Designing a minibinder against Cystatin-13

The target is Cystatin-13 from Eutheria.

Target sequence: MARFLQTLLFLVIMVEFVSRRVEAWGSPQIVRPFEDIPKSYVYVQHALWYAMKEYNKASNDLYNFRVVDILKSQEQITDSLEYYLEVNIARTMCKKIAGDNENCLFQQDPKMKKMVFCIFIVSSKPWKFELKMLKKQCKDI

Starting binder sequence: DEEIKEYLLKRIVLLFVGRRAYKKAAKEKGVSEEAAQQWIDHFDEKINKLTEELKAQPGAEEYLETAKQYQ

The predicted pose of the binder on its target:
């Protein structure tokens, strides 16, 4: 009886100790600010490629949009590698139904030109080959 | 304080575990050695930076020893 209760108490204490350590590892209490990262880095380009793929897939526009300028590129570490991207994108001459093409010319006709400013936040877990859009906020300019 | 050291430890452990898992998964998926190495180098850069931040914290020794277990 007493040994059984002591063993149970020890196991409960050990479960609580392990649970505290697991929570400390899996759940950050402080989020560090985004830090500038060079826009030329492959990790930034990969996150931006994903964001533009999702933008064009969700868009009701007939034409694909492509990045004109990367205005800001930042990285943060949470439970993933997070990329904060500010970009200008513009309508191209390529229809979305034709698929992605990085070489599409931008619209030339003033009546067809459209430029959009977007903020994207992309979560990357490269160990899972997983990318997710956390934020997409765009405004016509 | 303890909250900052816990935060840094969690990130360092995430990066060690992620680095190891990425090395294995990249090989299995046939990612080129060059492309995989770029990610490995990025993991190491972040690990080193966060480890130095942790070293600067008062009483970090216990946390540093824990992080080494995942290296």
């Amino acid at each position: 009886m007493a040994r059984f209760l002591q063993t149970l108490l020890f196991l409960v204490i050990m479960v609580e100790f392990v649970s505290r350590r697991v929570e400390a590892w899996g759940s950050p209490q402080i989020v560090r600010p985004f830090e500038d990262i060079p826009k030329s880095y492959v990790y930034v380009q990969h996150a931006l490629w994903y964001a533009m793929k999702e933008y064009n897939k969700a868009s009701n526009d007939l034409y694909n949009f492509r990045v004109v300028d990367i205005l800001k590129s930042q990285e943060q570490i949470t439970d993933s590698l997070e990329y904060y991207l500010e970009v200008n994108i513009a309508r191209t001459m390529c229809k979305k139904i034709a698929g992605d093409n990085e070489n599409c010319l931008f619209q030339q006709d003033p009546k067809m030109k459209k430029m959009v400013f977007c903020i994207f936040i992309v979560s990357s877990k490269p160990w899972k080959f997983e990318l997710k859009m956390l934020k997409k906020q765009c405004k016509d300019i | 304080d303890e909250e900052i050291k816990e935060y840094l430890l969690k990130r360092i452990v995430l990066l060690f575990v992620g680095r190891r898992a990425y090395k294995k998964a990249a090989k299995e998926k046939g990612v080129s050695e060059e492309a995989a190495q770029q990610w490995i180098d990025h993991f190491d850069e972040k690990i080193n930076k966060l480890t130095e931040e942790l070293k600067a914290q008062p009483g970090a020794e216990e946390y540093l020893e824990t992080a080494k277990q995942y290296q």

The structures and outcomes described here were computed, not measured, and remain unverified predictions.

The first candidate carried K29I, in the binder's first helix, where the lysine lay against the target's F129. The prediction was for greatly weakened binding relative to the starting design. No reliable pose emerged. A short, branched isoleucine may have been unable to follow the aromatic ring as lysine's flexible chain did.

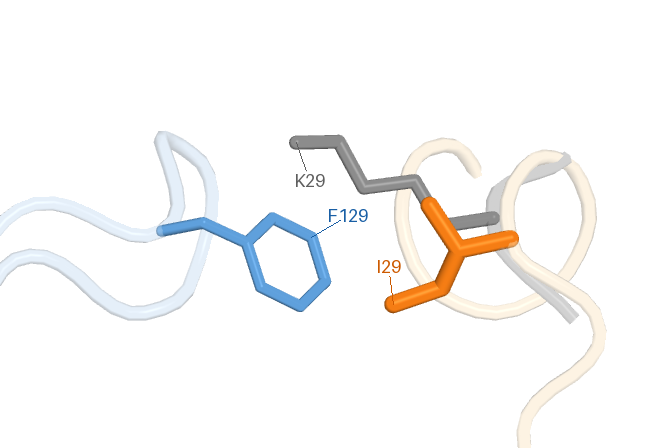
K29I near target F129, overlaid on the earlier pose, with the old side chain gray, the new one orange and the target blue. Here and below, any dashes link polar atoms that lie close in one sampled model; the description keeps to bonds found in a majority of the models.

A35Y changed an alanine in the second helix that had no steady contact with the target. The predicted outcome was a gain in binding. The tyrosine rested against the target's V42, probably covering nonpolar surface that alanine could not reach. This became the best design so far, and Y35 was carried forward.

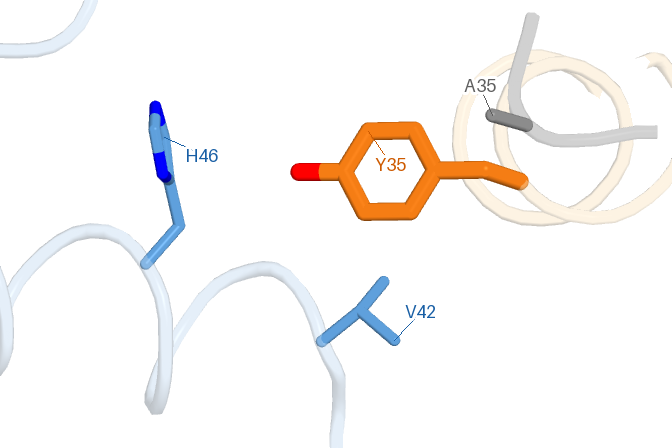
A35Y with target V42 and H46.

W39V replaced a second-helix tryptophan that touched the target's Y43, L81 and P126. With this change, the model suggested, the binder may well bind far less avidly. Valine only grazed Y43 and P126, and binder A21 lost contact with target W127. In this particular design, the large ring seemed to help keep the neighboring helix seated. The change was set aside.

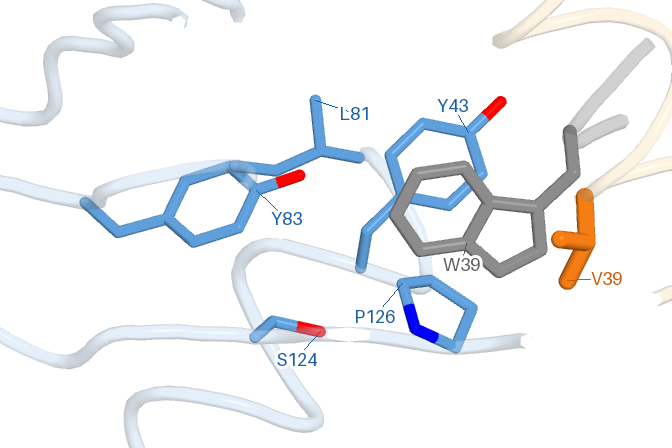
W39V with target Y43, L81 and P126.

E3D/Y7K altered the start of the first helix, where E3 brushed the target's P28 and I30, and Y7 lay against I30 and R32. In predicted binding, the best design so far held a large advantage. D3 made no steady contact, and K7 only skimmed P28 and I30. Losing the ring's broad surface was a plausible cause, though the two changes were not separated.

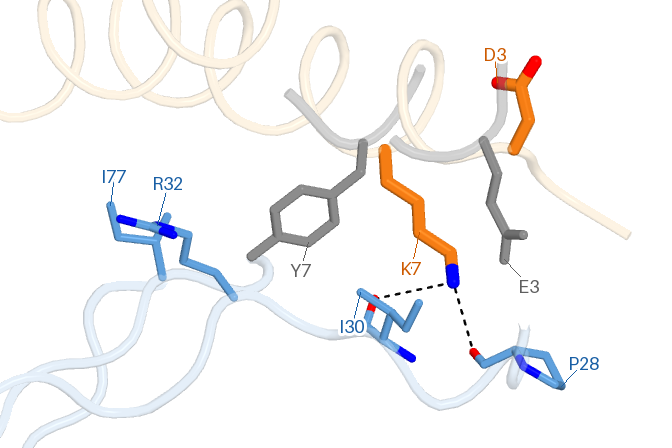
E3D/Y7K with target P28, I30 and R32.

G18D/A25V enlarged two small residues in the first helix. G18 had lightly touched the target's W127, and A25 had sat against F129. This variant was expected to bind much worse, and the model could not place it with confidence. Aspartate may have been repelled by the target's nearby D79, or valine may have crowded F129.

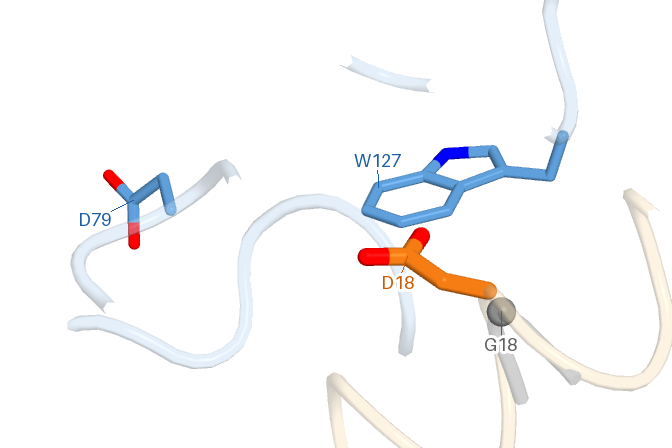
G18D, overlaid on the earlier pose, with target D79 and W127.

F43D exchanged a second-helix phenylalanine that lay on the target's P126 and W127. Predicted binding worsened sharply, and no dependable pose was found. Proline and tryptophan offer rings that suit an aromatic partner, whereas aspartate probably both removed that packing and brought a charge to a nonpolar patch.

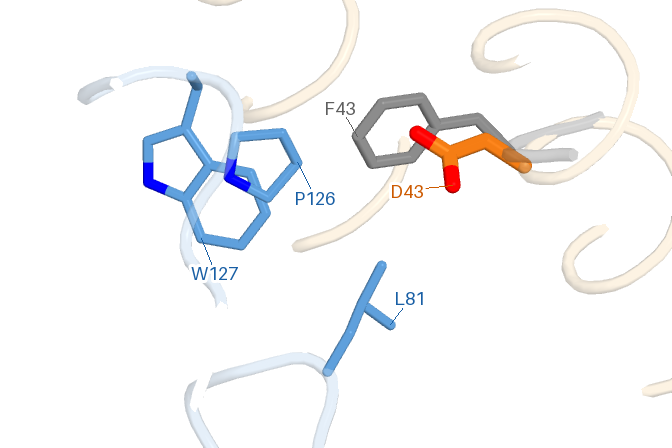
F43D, overlaid on the earlier pose, with target L81, P126 and W127.

G18Y, made alone, replaced the glycine that grazed the target's W127. The model called binding weakened relative to the best design so far. The tyrosine lay against D79 and W127 and hydrogen-bonded to the backbone of T78 and D79, but the pose shifted. Binder L15, A25 and F43 gained contacts, while L14 left target D79 and W127, and Y22 left F129. There was apparently too little room for a side chain without disturbing the existing fit.

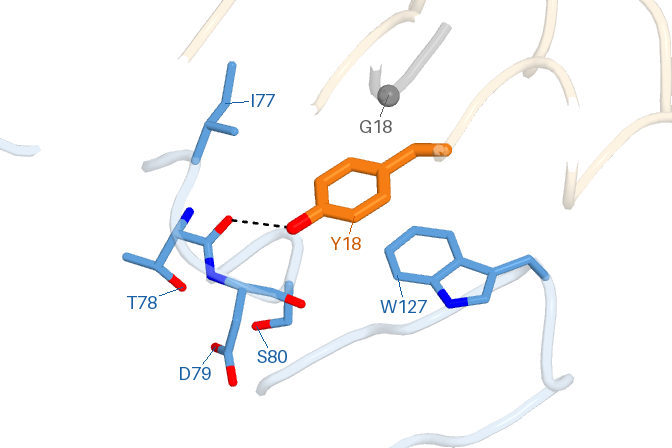
G18Y with target T78, D79 and W127.

K46E reversed the charge of a second-helix lysine that formed a salt bridge with the target's E75 and leaned on I77. The computed outcome was a large loss of binding, with no trustworthy pose. Glutamate would face another negative charge at E75, most likely turning attraction into repulsion.

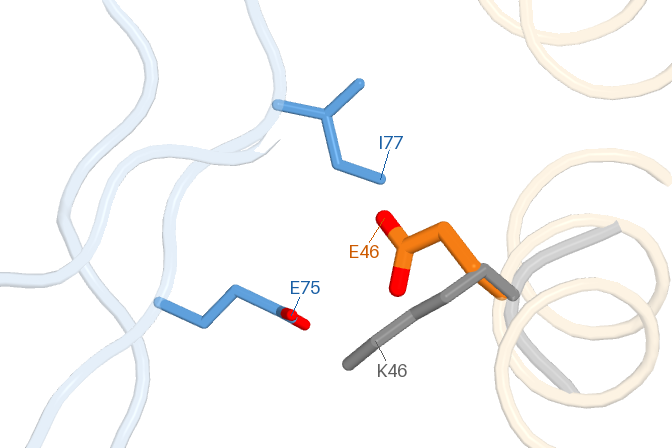
K46E, overlaid on the earlier pose, with target E75 and I77.

I4M/A21R changed two first-helix residues, of which I4 touched the target's I30 and A21 touched W127. With this pair, the binder was predicted to bind more avidly. Each new residue kept the same partner, so the contacts alone did not explain the gain. Methionine might mold better to I30, and arginine can lie favorably over a tryptophan ring, but neither was tested alone. Both joined Y35 in the best design so far.

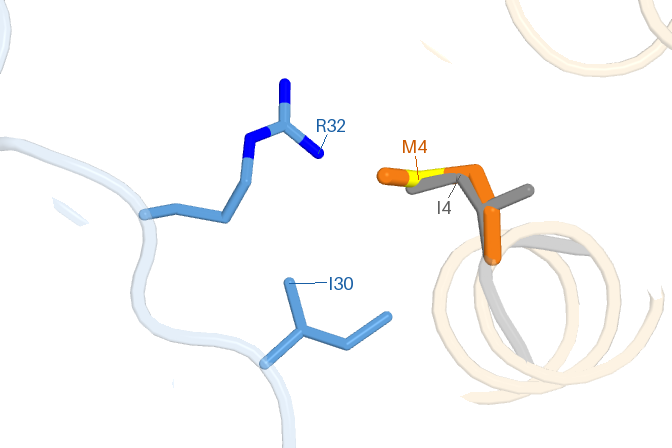
I4M with target I30 and R32.

Y7R replaced the binder tyrosine that rested on the target's I30 and R32. The predicted advantage went to the best design so far, by a wide margin. Arginine still touched I30 but brought its positive charge close to R32. Binder M4 lost I30, Y35 lost V42, and R11 lost its hydrogen bond to the backbone of T78. Loss of the ring, probably compounded by repulsion, appeared to unsettle even distant contacts.

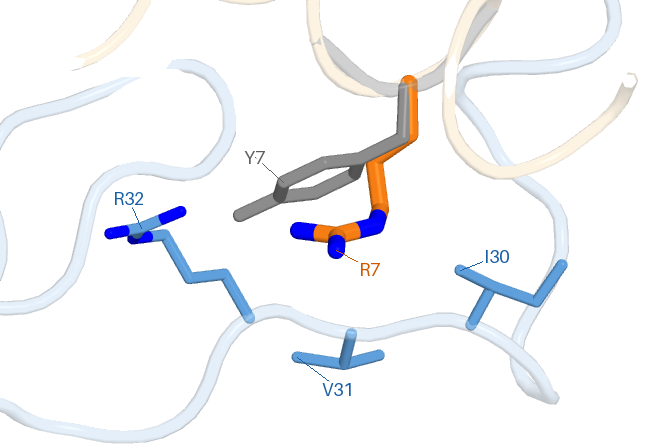
Y7R with target I30, V31 and R32, the old binder overlaid on the new pose.

Y22F/Y35E changed a tyrosine in each helix. Y22 had spanned the target's P126, W127 and F129, and Y35 had covered V42. In the model, this variant bound much worse and had no well-defined pose. Phenylalanine kept the ring, while glutamate put a charge beside nonpolar V42. That made Y35E the likelier cause, although the missing hydroxyl at position 22 could also have mattered.

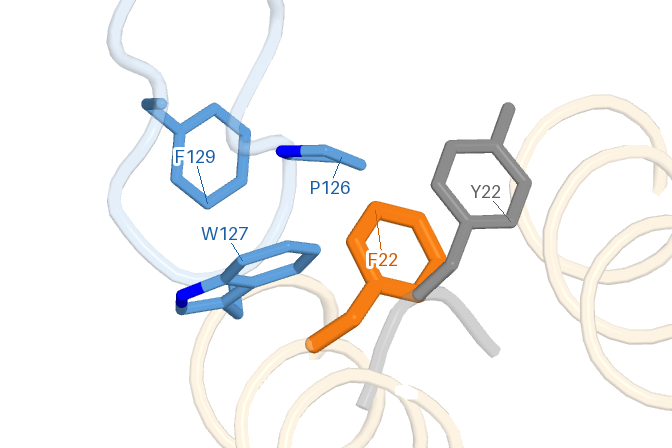
Y22F with target P126, W127 and F129.

V13A trimmed a first-helix valine that made no lasting contact with the target. Predicted binding held about level. Alanine made no steady contact either, suggesting that this position contributed little to the interface. The valine was retained.

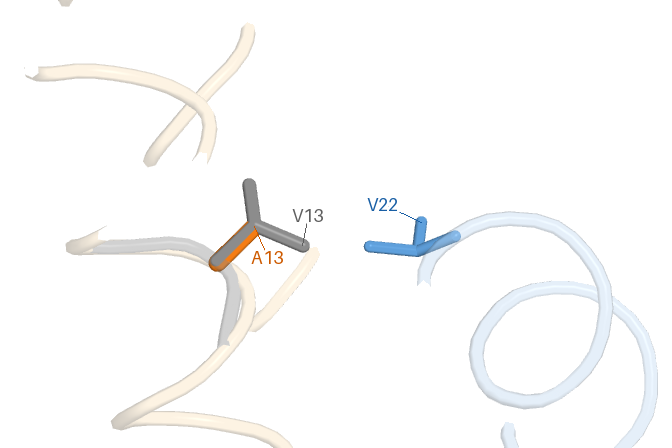
V13A with target V22, the old binder overlaid on the new pose.

L15G/Y22V shrank two first-helix residues. L15 had brushed the target's I77 and L81, and Y22 had lain across P126, W127 and F129. The prediction was for severely weakened binding. The binder adopted a different pose, in which neither new residue kept a steady contact. Removing the ring probably cost packing, and glycine may have loosened the helix, but their shares could not be told apart.

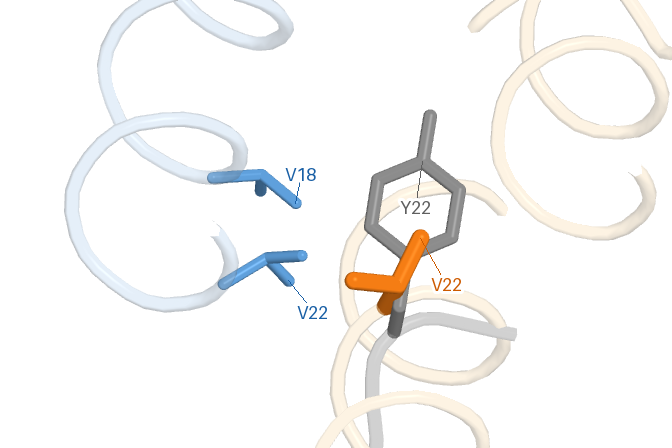
Y22V with target V18 and V22, the old binder overlaid on the new pose.

E53Q neutralized a second-helix glutamate that formed a salt bridge with the target's R32. The modelled outcome was no real change in binding. Glutamine made no steady contact, and binder R11 lost its hydrogen bond to T78, while K46 gained a salt bridge with target E35 and L15 settled against I77. Either the original bridge was worth little or the gains offset the losses. E53 stayed.

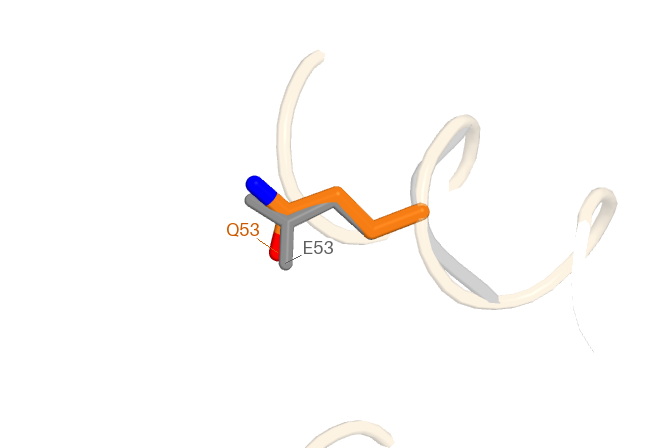
E53Q, with the old binder overlaid on the new pose.

V31K changed a valine in the loop between the binder's helices, where it touched the target's F129. With lysine there, the binder was expected to bind far less avidly. K31 still reached F129, but binder W39 lost target L81, and H42 no longer pressed against E75. The compact nonpolar valine may have helped position the second helix, something the local contact alone would not reveal.

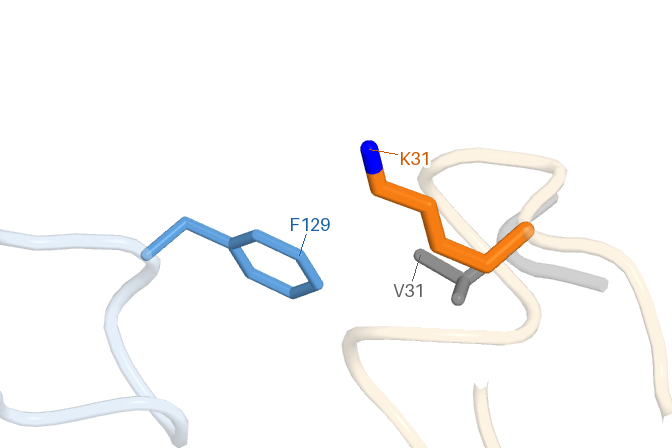
V31K with target F129.

Y7D/A25F changed both ends of the first helix, where Y7 touched the target's I30 and R32, and A25 touched F129. Predicted binding strongly favored the best design so far. D7 touched I30 and hydrogen-bonded to the backbone of Q29 and I30, while F25 met W127, K128 and F129. However, binder R11 moved from I77 and T78 toward P28 and I30, close to the like-charged R32, and L14 lost D79. The new contacts seemingly did not repay those displaced.

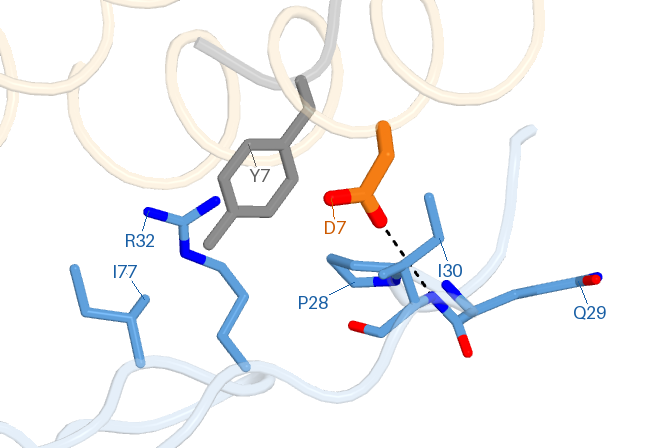
Y7D with target Q29, I30 and R32.

E3T/Y7D combined that aspartate with a different change. Binder E3 had touched the target's I30, and Y7 both I30 and R32. This variant was computed to bind worse. T3 kept I30, D7 made the same backbone hydrogen bonds, and R11 again left I77 and T78 for the neighborhood of R32. The recurrence implicated Y7D in that movement. As with lysine and arginine, a charged residue seemed a poor substitute for the ring.

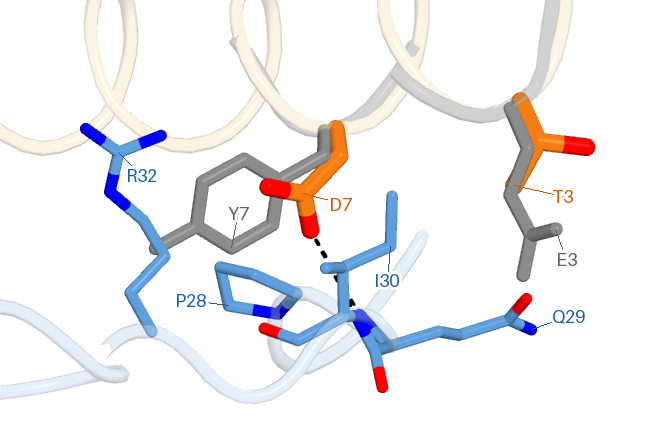
E3T/Y7D with target P28, Q29, I30 and R32, the old binder overlaid on the new pose.

W39V was tried again, now alongside M4 and R21, with the tryptophan still touching the target's Y43, L81 and P126. Predicted binding improved. Valine sat against Y43, binder Y35 also reached Y43, and H42 moved from Y43 to I37 and Y41. Unlike A21 earlier, R21 kept hold of W127, which may have let the second helix repack around a smaller residue. The same change thus had opposite predicted effects in two backgrounds, and this time it was kept.

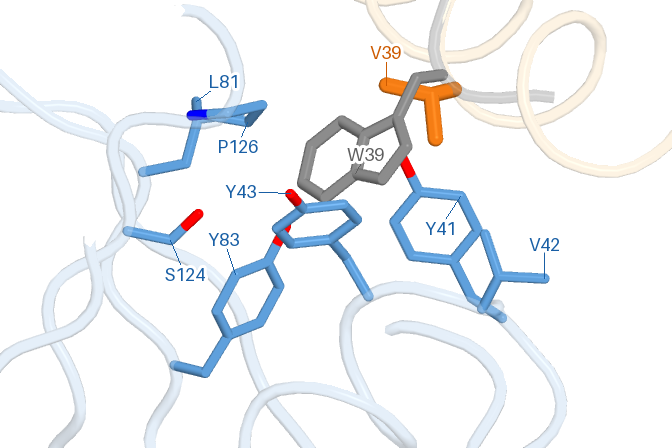
W39V with target Y41, Y43, L81 and P126.

The best design overall carried I4M/A21R/A35Y/W39V. It had a confidently modelled interface and was predicted to bind far better than the starting design.

Final binder sequence: DEEMKEYLLKRIVLLFVGRRRYKKAAKEKGVSEEYAQQVIDHFDEKINKLTEELKAQPGAEEYLETAKQYQ

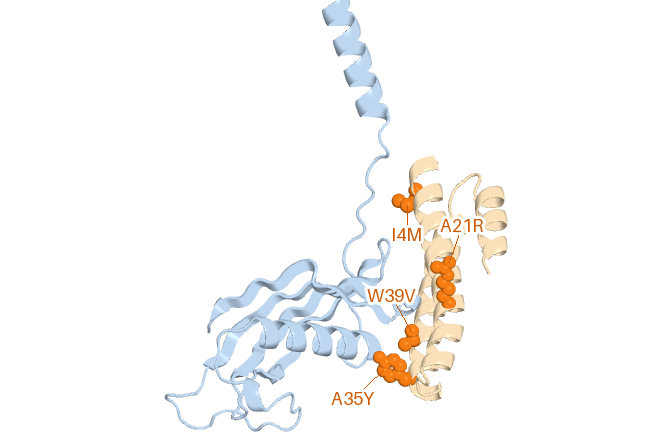
The final complex, with the target pale blue, the binder pale orange and the changed side chains as orange spheres.

The predictions favor a binder that covers the target's P126, W127 and F129 with aromatic residues at binder positions 22 and 43, supported by K29 and a nonpolar V31. They also favor tyrosine at 7 against target I30 and R32, tyrosine at 35 against V42 and Y43, and a positive residue at 46 facing E75. M4 and R21 were favored as a pair, and valine was preferred at 39 only in their presence. Binder R11 sat against target I77 and T78 in the best design, while V13 and the charge of E53 seemed dispensable.

The predictions argue against charged replacements at binder positions 7, 31 and 43, a negative charge at 46, isoleucine at 29 and bulk at 18. Enlarging A25 or putting glutamate at 35 also looked unfavorable, though these were tested only in pairs. Added contacts were no guarantee of better predicted binding when established ones were displaced.